# Fitting a helical minibinder to YraA

A single tryptophan occurs in the sequence of our target, the bacterial cysteine protease YraA. It lies in a loop, and the site considered here takes in that loop, a short strand, two helices and the tail of the chain. The binder is a 64-residue helical miniprotein. Nothing below comes from a binding experiment; every structure and every outcome is a computed prediction.

Target sequence: MTTAAVVLIDGFEEIEALATVDILRRGGVDVTTASLTDSQVVTGGHNIPVQADAMFADVDVQGADVLIIPGGTTAFDEHDGLKKEVVARADADKYVAAICAAPMVLGGLGLLKGKNATCYPGFEKYCEGAVILDAPAVVDGKVITGHGPGWALEFALSILAEVVSVKKAAEVRSGLLLDGPNIP

Starting binder: SEAAREALAAQRERLAEKALVENADGTPEDDEVVARFLYQQGVTYVDRETGEELFDSYLERRAQ

Computed backbone of the complex, before any changes:
């Protein structure tokens, strides 16, 4: 069973976090949402309260097949416990995914040096050493980055393709009707 | 930039090769689902022509 941890902090981007959880669960991934706050209820940047599955301290982050950081706020970059787990995952060559503003967490830890990546416009300066691509989602080794909330579905499908299979990602994409009415 | 286009092309080719391995014993219907996914990645990231090339290339390589 493929597993994923999605971290939540007050101000998180609801589209990015919840679309990713939804899509990965459609793909058969065991997804745990983990609160970085003192409460299991975490309120997104557009005032949607979400009950996380667990408190971050209780989640085996290193045991997860992918650690996923949504955007919406820079507060993720202020959480030392999260940053320690990110470094440990990078050192162990394990998947880390970040979207929108969240790639700054990876950039500030030196993990984007020499890598292709994407991020929310204006956050490129925090992705020190990265080659920033104008793309919905970018995969470079075990690092997966997403552009922003309008591309949350492509970001999540890229994660699914990497940690489960391309076929599973394709099946989930088709079930979401993302092929559109003008399929060739 | 040219470097960005090359990096994105390499990323999509790696995904196609991953799919060829994963779907080696798949059905023709599975191949169509995968080919459509590769088409959409090409269109989403670059343009319609690139999507068509990925669609066609995958099916040709599967037939070999």
């Amino acid at each position: 069973m493929t597993t994923a941890a999605v971290v939540l902090i007050d101000g998180f981007e609801e589209i990015e976090a919840l679309a990713t959880v939804d899509i990965l669960r459609r793909g058969g991934v065991d997804v745990t949402t983990a609160s970085l706050t003192d409460s299991q209820v975490v309120t997104g940047g557009h005032n949607i309260p979400v009950q996380a599955d667990a408190m971050f301290a209780d989640v085996d982050v290193q045991g997860a097949d992918v650690l996923i950081i949504p955007g919406g706020t820079t507060a993720f970059d202020e959480h030392d416990g999260l940053k320690k787990e990110v470094v440990a995952r990078a050192d162990a060559d394990k998947y880390v995914a970040a979207i929108c503003a969240a790639p700054m967490v990876l950039g500030g830890l030196g993990l984007l040096k020499g890598k292709n990546a994407t991020c929310y416009p204006g956050f490129e300066k925090y992705c020190e050493g990265a080659v920033i691509l104008d793309a919905p989602a970018v995969v470079d080794g075990k690092v997966i980055t997403g552009h922003g909330p309008g591309w949350a579905l492509e970001f999540a499908l890229s994660i699914l393709a990497e940690v489960v299979s391309v076929k599973k990602a394709a099946e989930v994409r088709s079930g979401l009707l993302l092929d559109g009415p003008n399929i060739p | 930039s040219e470097a960005a286009r090359e990096a994105l092309a390499a990323q999509r080719e790696r995904l196609a090769e991953k799919a060829l391995v994963e779907n080696a014993d798949g059905t023709p219907e599975d191949d169509e689902v995968v080919a459509r996914f590769l088409y959409q990645q090409g269109v989403t990231y670059v343009d319609r022509e690139t999507g068509e090339e990925l669609f066609d290339s995958y099916l040709e390589r599967r037939a070999q």

Each variant is made from the working design, the best sequence so far, and is compared with it. At the outset this is the starting binder, which the model cannot place on the target with confidence.

## Binder helices 1 and 2

The first variant combines Q11->F in helix 1 with Q41->Y in helix 2, and it ranks worse. Both replacements exchange a flexible, polar amide for a bulky aromatic ring. Rings can bury much surface when they have a suitable partner, but neither design has a reliable placement, so no contact explains the difference. Both glutamines stay.

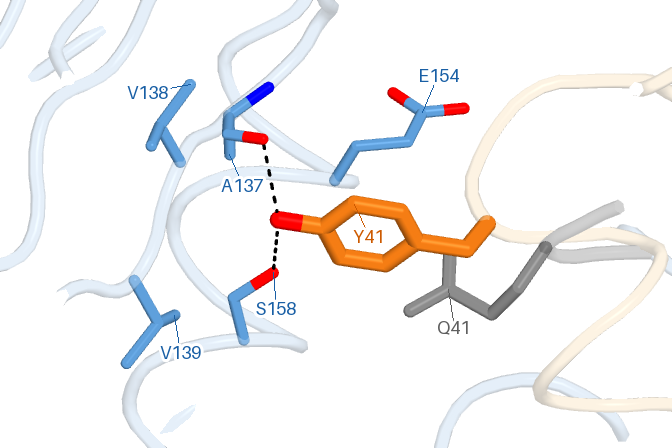
Q41->Y near target A137, V138, V139, E154 and S158, with the old side chain in gray, the new one in orange and target residues in blue. The close-ups each come from a single predicted structure, whose polar contacts are dashed; a bond that most other predictions lack is treated as absent in the text.

Pairing A19->V in helix 1 with Y39->F in helix 2 is predicted to impair binding. Valine branches close to the backbone and generally suits a helix less well than alanine, while phenylalanine lacks tyrosine's hydroxyl. The binder's position remains uncertain, leaving the cause open, and the starting sequence is retained.

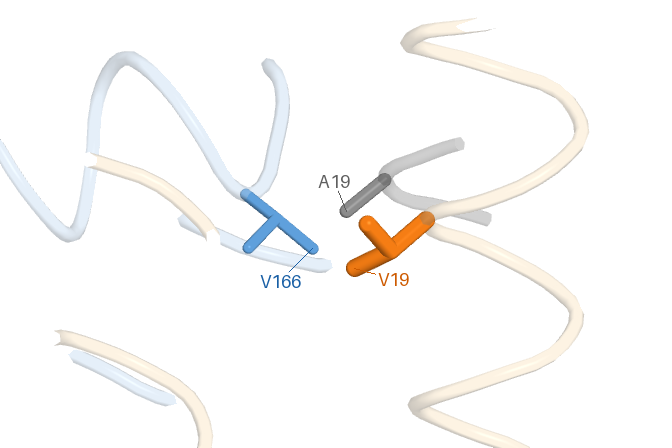
A19->V, shown with target V166.

With D30->E alone, in helix 2, predicted binding is far stronger. The binder now takes up a defined position, in which its E30 lies against target K167 and forms a salt bridge with it. Glutamate carries the same charge as aspartate but is longer by one methylene group, so the added reach plausibly lets it pair with the lysine. This variant becomes the working design.

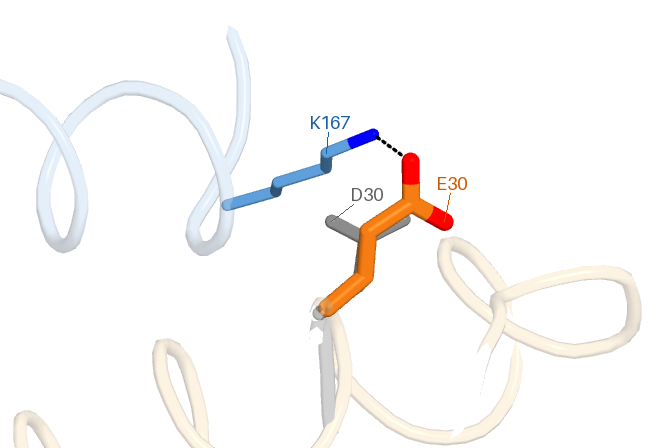
D30->E beside target K167.

## The target's tail and strand

A variant carrying N23->E in helix 1, with V34->I and Q40->W in helix 2, is far less likely to bind, by the model. In the working design, binder N23 grazes target K167 and binder V34 rests against it. Binder Q40 hydrogen-bonds to target R173 and touches D179 in the target's tail. After the replacements, the model no longer settles on a placement. Tryptophan may be too bulky for that polar spot, or the other changes may disturb the fit around K167. All three are discarded.

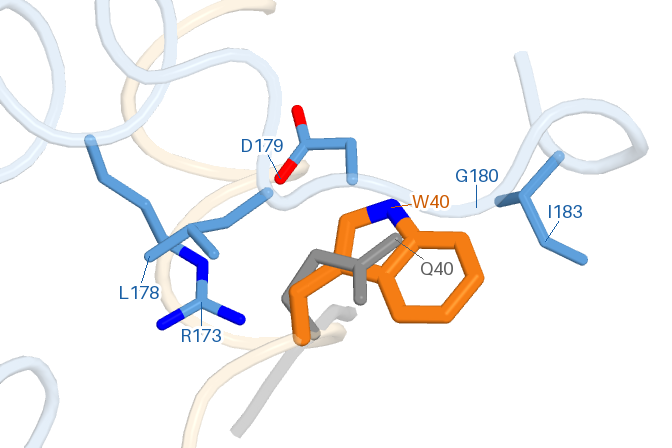
Q40->W among target R173, L178, D179, G180 and I183.

The helix 2 pair Q40->N and Y45->F ranks worse. The shorter amide of binder N40 still touches target R173, but its hydrogen bond goes to D179. Binder Y45 had lain against target A135 and P136 and hydrogen-bonded to the backbone of A137, whereas F45 finds no lasting contact here. Binder L8 also loses target A135, and binder T44 loses the target's tryptophan, W151. This wider loosening may account for the decline, and the pair is dropped.

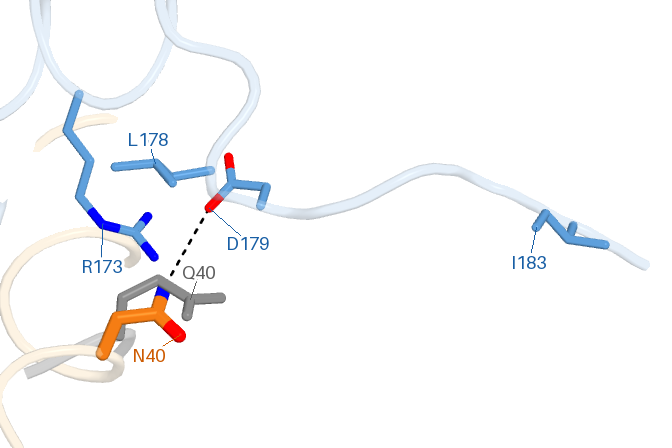
Q40->N with target R173, L178, D179 and I183.

When Y45->F is combined with T50->L in helix 3, the variant ranks far better. This time binder F45 sits against target P136, A137 and E154. The tyrosine's hydrogen bond to the A137 backbone is gone, as is one from binder Q11, which suggests that a well-seated ring can do without that polar link. Binder position 50 has no persistent target contact before or after, although leucine may help by favoring helical structure. The two variants containing F45 fare very differently, so the ring cannot take sole credit. Both replacements enter the working design.

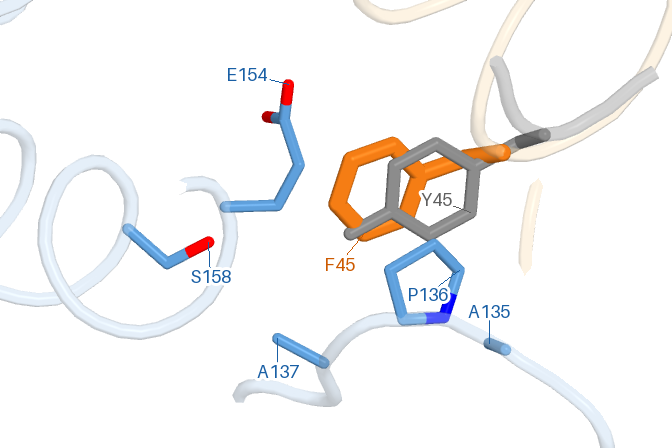
Y45->F alongside target A135, P136, A137, E154 and S158.

## Along binder helix 1

Predicted binding is far weaker with L8->M in helix 1 and V34->P in helix 2. Binder L8 had nestled against target L133 and A135, and binder V34 against target K167; now the complex has no dependable arrangement. Methionine is a fairly conservative substitute for leucine. Proline lacks the backbone hydrogen that a helix uses for hydrogen bonding, making it the likelier culprit, though it is not tested alone. Neither is kept.

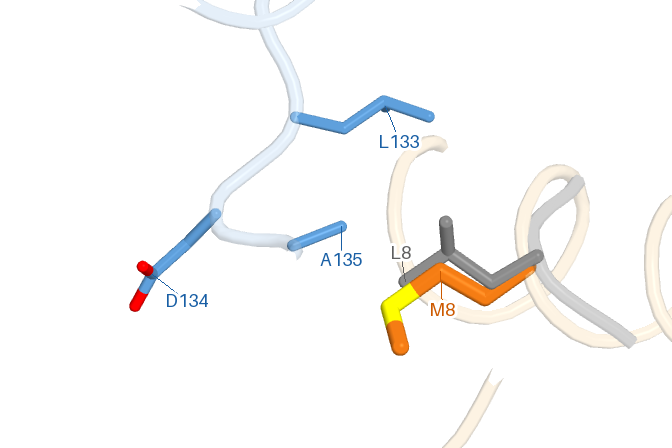
L8->M next to target L133, D134 and A135.

Two replacements in helix 1, R14->N and N23->R, are predicted to diminish binding. Binder R14 forms a salt bridge with target E162, which a short, neutral asparagine cannot reproduce. Binder R23 gives up the faint contact that N23 had with target K167, and binder V33 loses touch with target E171. The missing charge pair is a reasonable explanation for at least part of the cost. The working design stands.

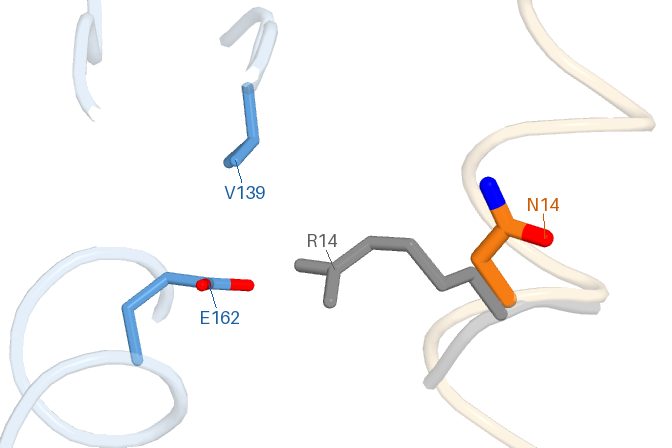
R14->N, shown with target V139 and E162.

On its own, K18->H in helix 1 ranks far worse. The long side chain of binder K18 lies against target V166, a reminder that lysine offers a hydrocarbon stem as well as a charge. The shorter, stiffer histidine holds no stable contact. The binder shifts, and its V33 and F45 part from target E171 and E154, respectively. K18 thus appears to help position the whole binder, and it is retained.

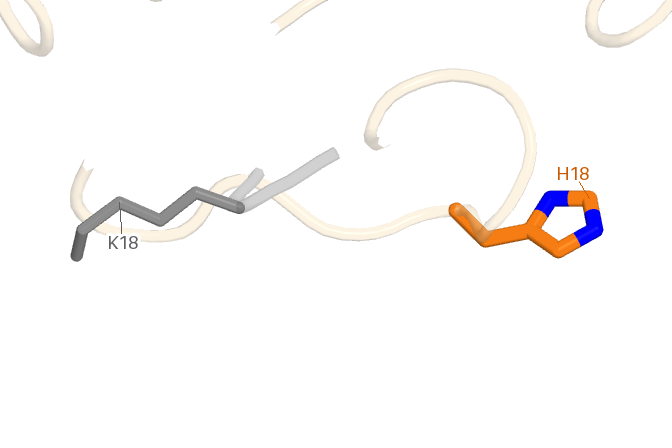
K18->H, with the old binder laid onto the new pose and no target residue near enough to be drawn.

## The target helices and the tryptophan loop

Together, E13->R in helix 1 and V33->L in helix 2 are predicted to improve binding. Binder position 13 makes no sustained contact with the target in either form. Binder L33 touches target A170 and E171, just as valine did, while binder E22 loses its contact with target V166. These contacts do not explain the gain, which might come from leucine's greater helical preference or from the altered surface charge. Both replacements are carried forward.

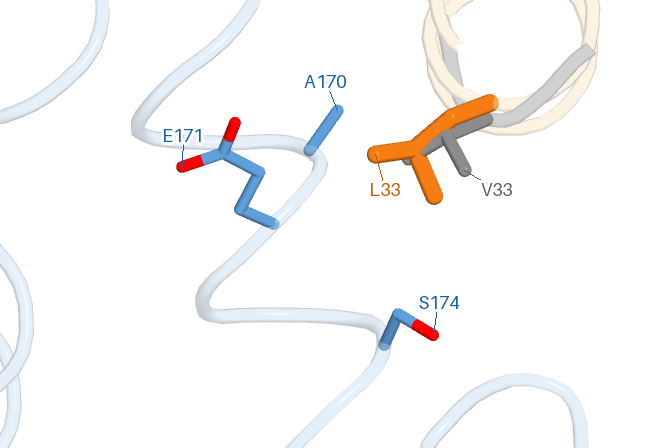
V33->L facing target A170, E171 and S174.

With R12->M in helix 1, plus Q40->N and T44->I in helix 2, the design is more likely to bind, by the model. Binder R12 had only brushed target V139 and S158, and M12 has no regular partner. Binder N40 again trades a hydrogen bond to target R173 for one to D179. Binder I44 keeps threonine's contact with target W151 and adds E154, while binder Q11 regains its hydrogen bond to the target A137 backbone and touches V138.

A larger nonpolar side chain plausibly suits the broad ring of W151, but the individual contributions cannot be separated. N40, in particular, has now appeared in both a worse and a better variant. All three replacements join the working design.

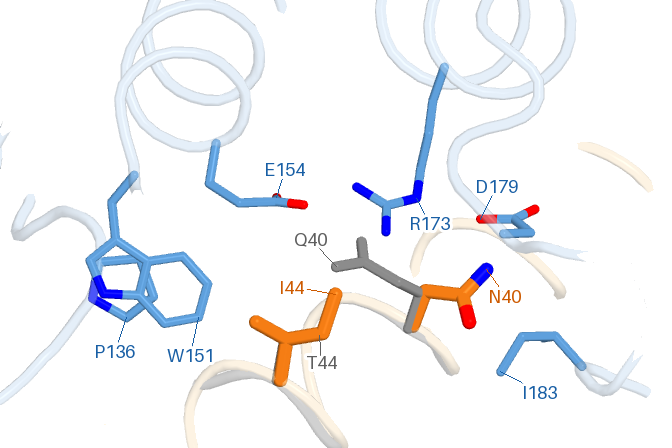
T44->I and Q40->N with target P136, W151, E154, R173, D179 and I183.

Introducing L33->W and I44->Y into helix 2 makes predicted binding weaker. Binder W33 keeps target A170 and E171 and extends to S174. Binder Y44 stays on target W151 but loses E154. Reaching an additional residue does not guarantee a better fit, and at least one of these sites seems to prefer an aliphatic side chain to a large ring. L33 and I44 remain.

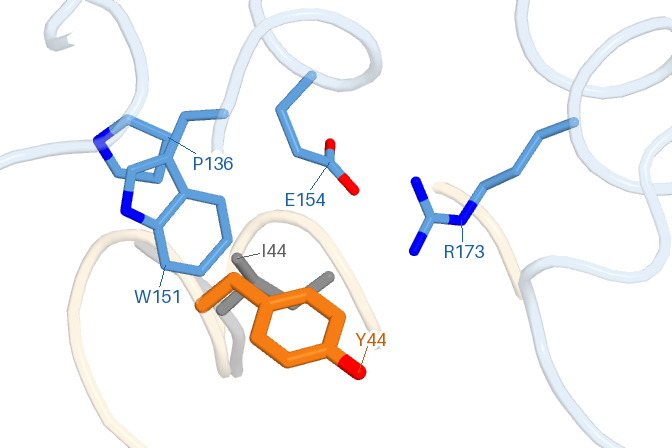
I44->Y near target P136, W151, E154 and R173.

The variant with E30->K and V34->T, both in helix 2, ranks worse. Binder K30 still touches target K167, but two positive charges now sit where there was a salt bridge. Binder T34, more polar than valine, only skims target V166, K167 and A170. Elsewhere, binder E22 recovers target V166, and binder K18 loses a hydrogen bond to the backbone of target A161. Charge repulsion is a likely contributor, consistent with the effect of D30->E. The variant is set aside.

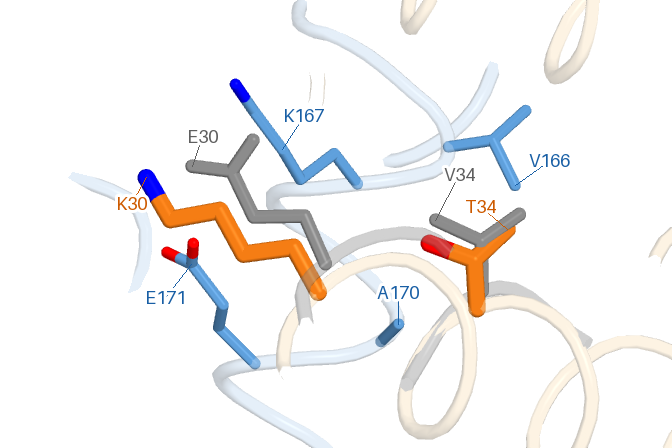
V34->T and E30->K beside target V166, K167, A170 and E171.

## The target's outer loops and the surroundings of R173

In helix 1, A7->N with R14->M is predicted to impair binding. Binder N7 preserves alanine's contact with target L133 and adds a hydrogen bond to target N116. Binder M14, however, loses the salt bridge to target E162, and binder K18 again loses its bond to the A161 backbone. Both variants that remove R14 rank worse, which supports a role for its charge, although each carries a second replacement. A7 and R14 are kept.

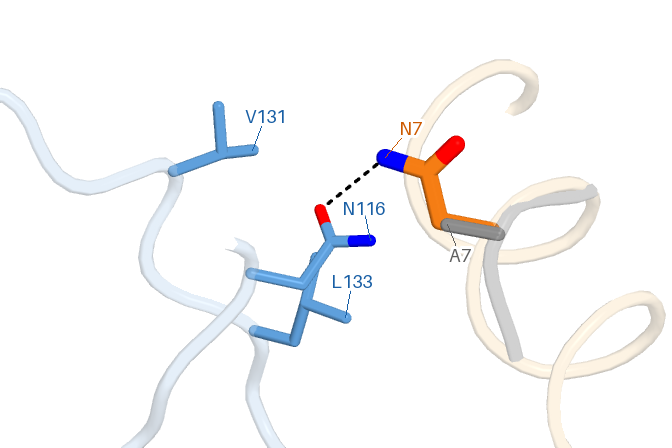
A7->N with target N116, V131 and L133.

The helix 2 replacements F37->V and Y39->F leave the design less likely to bind, by the model. The ring of binder F37 spans target V166, A169, A170 and R173, whereas valine reaches only A170. Binder position 39 moves its contact from target P184 to I183. Binder Q41 gains a hydrogen bond to target R173, but binder N40 loses its own to D179. Poorer coverage of the largely nonpolar patch under F37 is a plausible cause, and neither replacement is adopted.

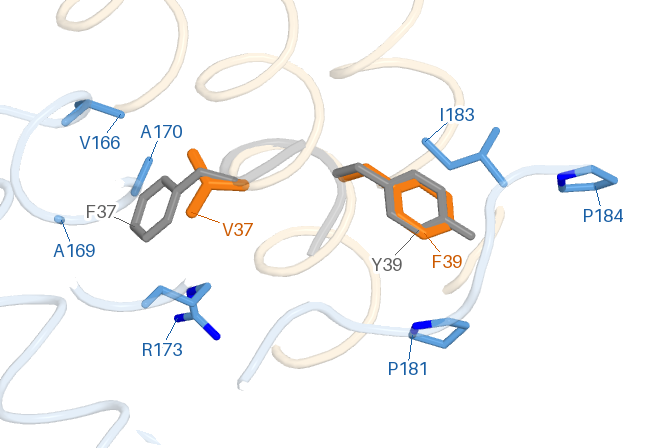
F37->V and Y39->F among target V166, A169, A170, R173, I183 and P184.

The single replacement N40->R in helix 2 leaves predicted binding essentially unchanged. The hydrogen bond to target D179 gives way to contacts with target R173 and I183, at the price of bringing two positive charges together. The gains and losses may roughly cancel. The working design keeps N40.

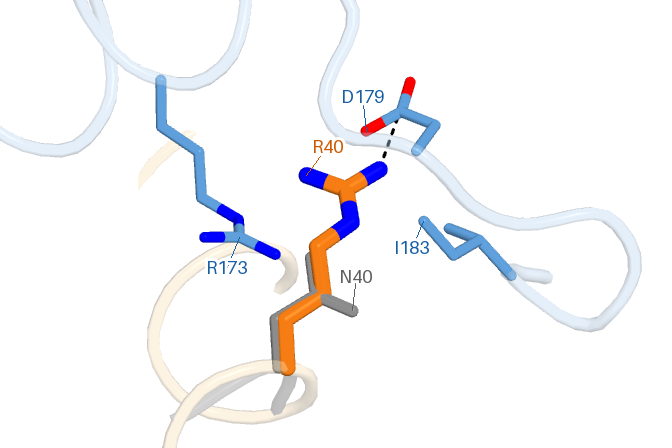
N40->R near target R173, D179 and I183.

## The whole interface

The best design carries R12->M, E13->R, D30->E, V33->L, Q40->N, T44->I, Y45->F and T50->L. It ranks far better than the starting binder, and its interface is predicted with confidence.

Final binder: SEAAREALAAQMRRLAEKALVENADGTPEEDELVARFLYNQGVIFVDRELGEELFDSYLERRAQ

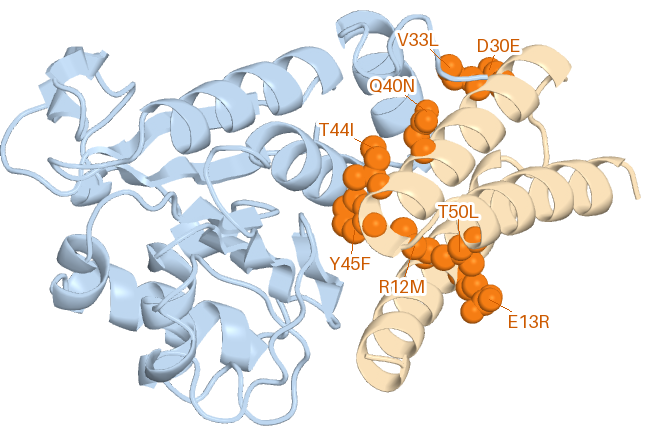
The final complex, with the target in pale blue, the binder in pale orange and the side chains that differ from the start as orange spheres.

The predictions favor a binder that lays two helices across YraA and matches its charges. The clearest preference is for glutamate at binder position 30, opposite target K167. Helix 1 is best served by arginine at position 14, opposite target E162, and by a long lysine at 18, reaching target V166 and the A161 backbone. Binder L8 covers target L133 and A135, while the amide-bearing Q11 hydrogen-bonds to the backbone of the target strand.

Along helix 2, the favored side chains are mostly nonpolar: leucine at 33, valine at 34, phenylalanine at 37 across the target helix, isoleucine at 44 against target W151, and phenylalanine at 45 beside target P136. These preferences come from combined replacements and are correspondingly less certain. Binder position 40 accepts either asparagine or arginine.

The predictions argue against a positive charge at binder position 30, a neutral residue at 14, histidine at 18 and a small side chain at 37. They also disfavor the variants that put proline within helix 2 or large aromatic rings at positions 33, 40 and 44.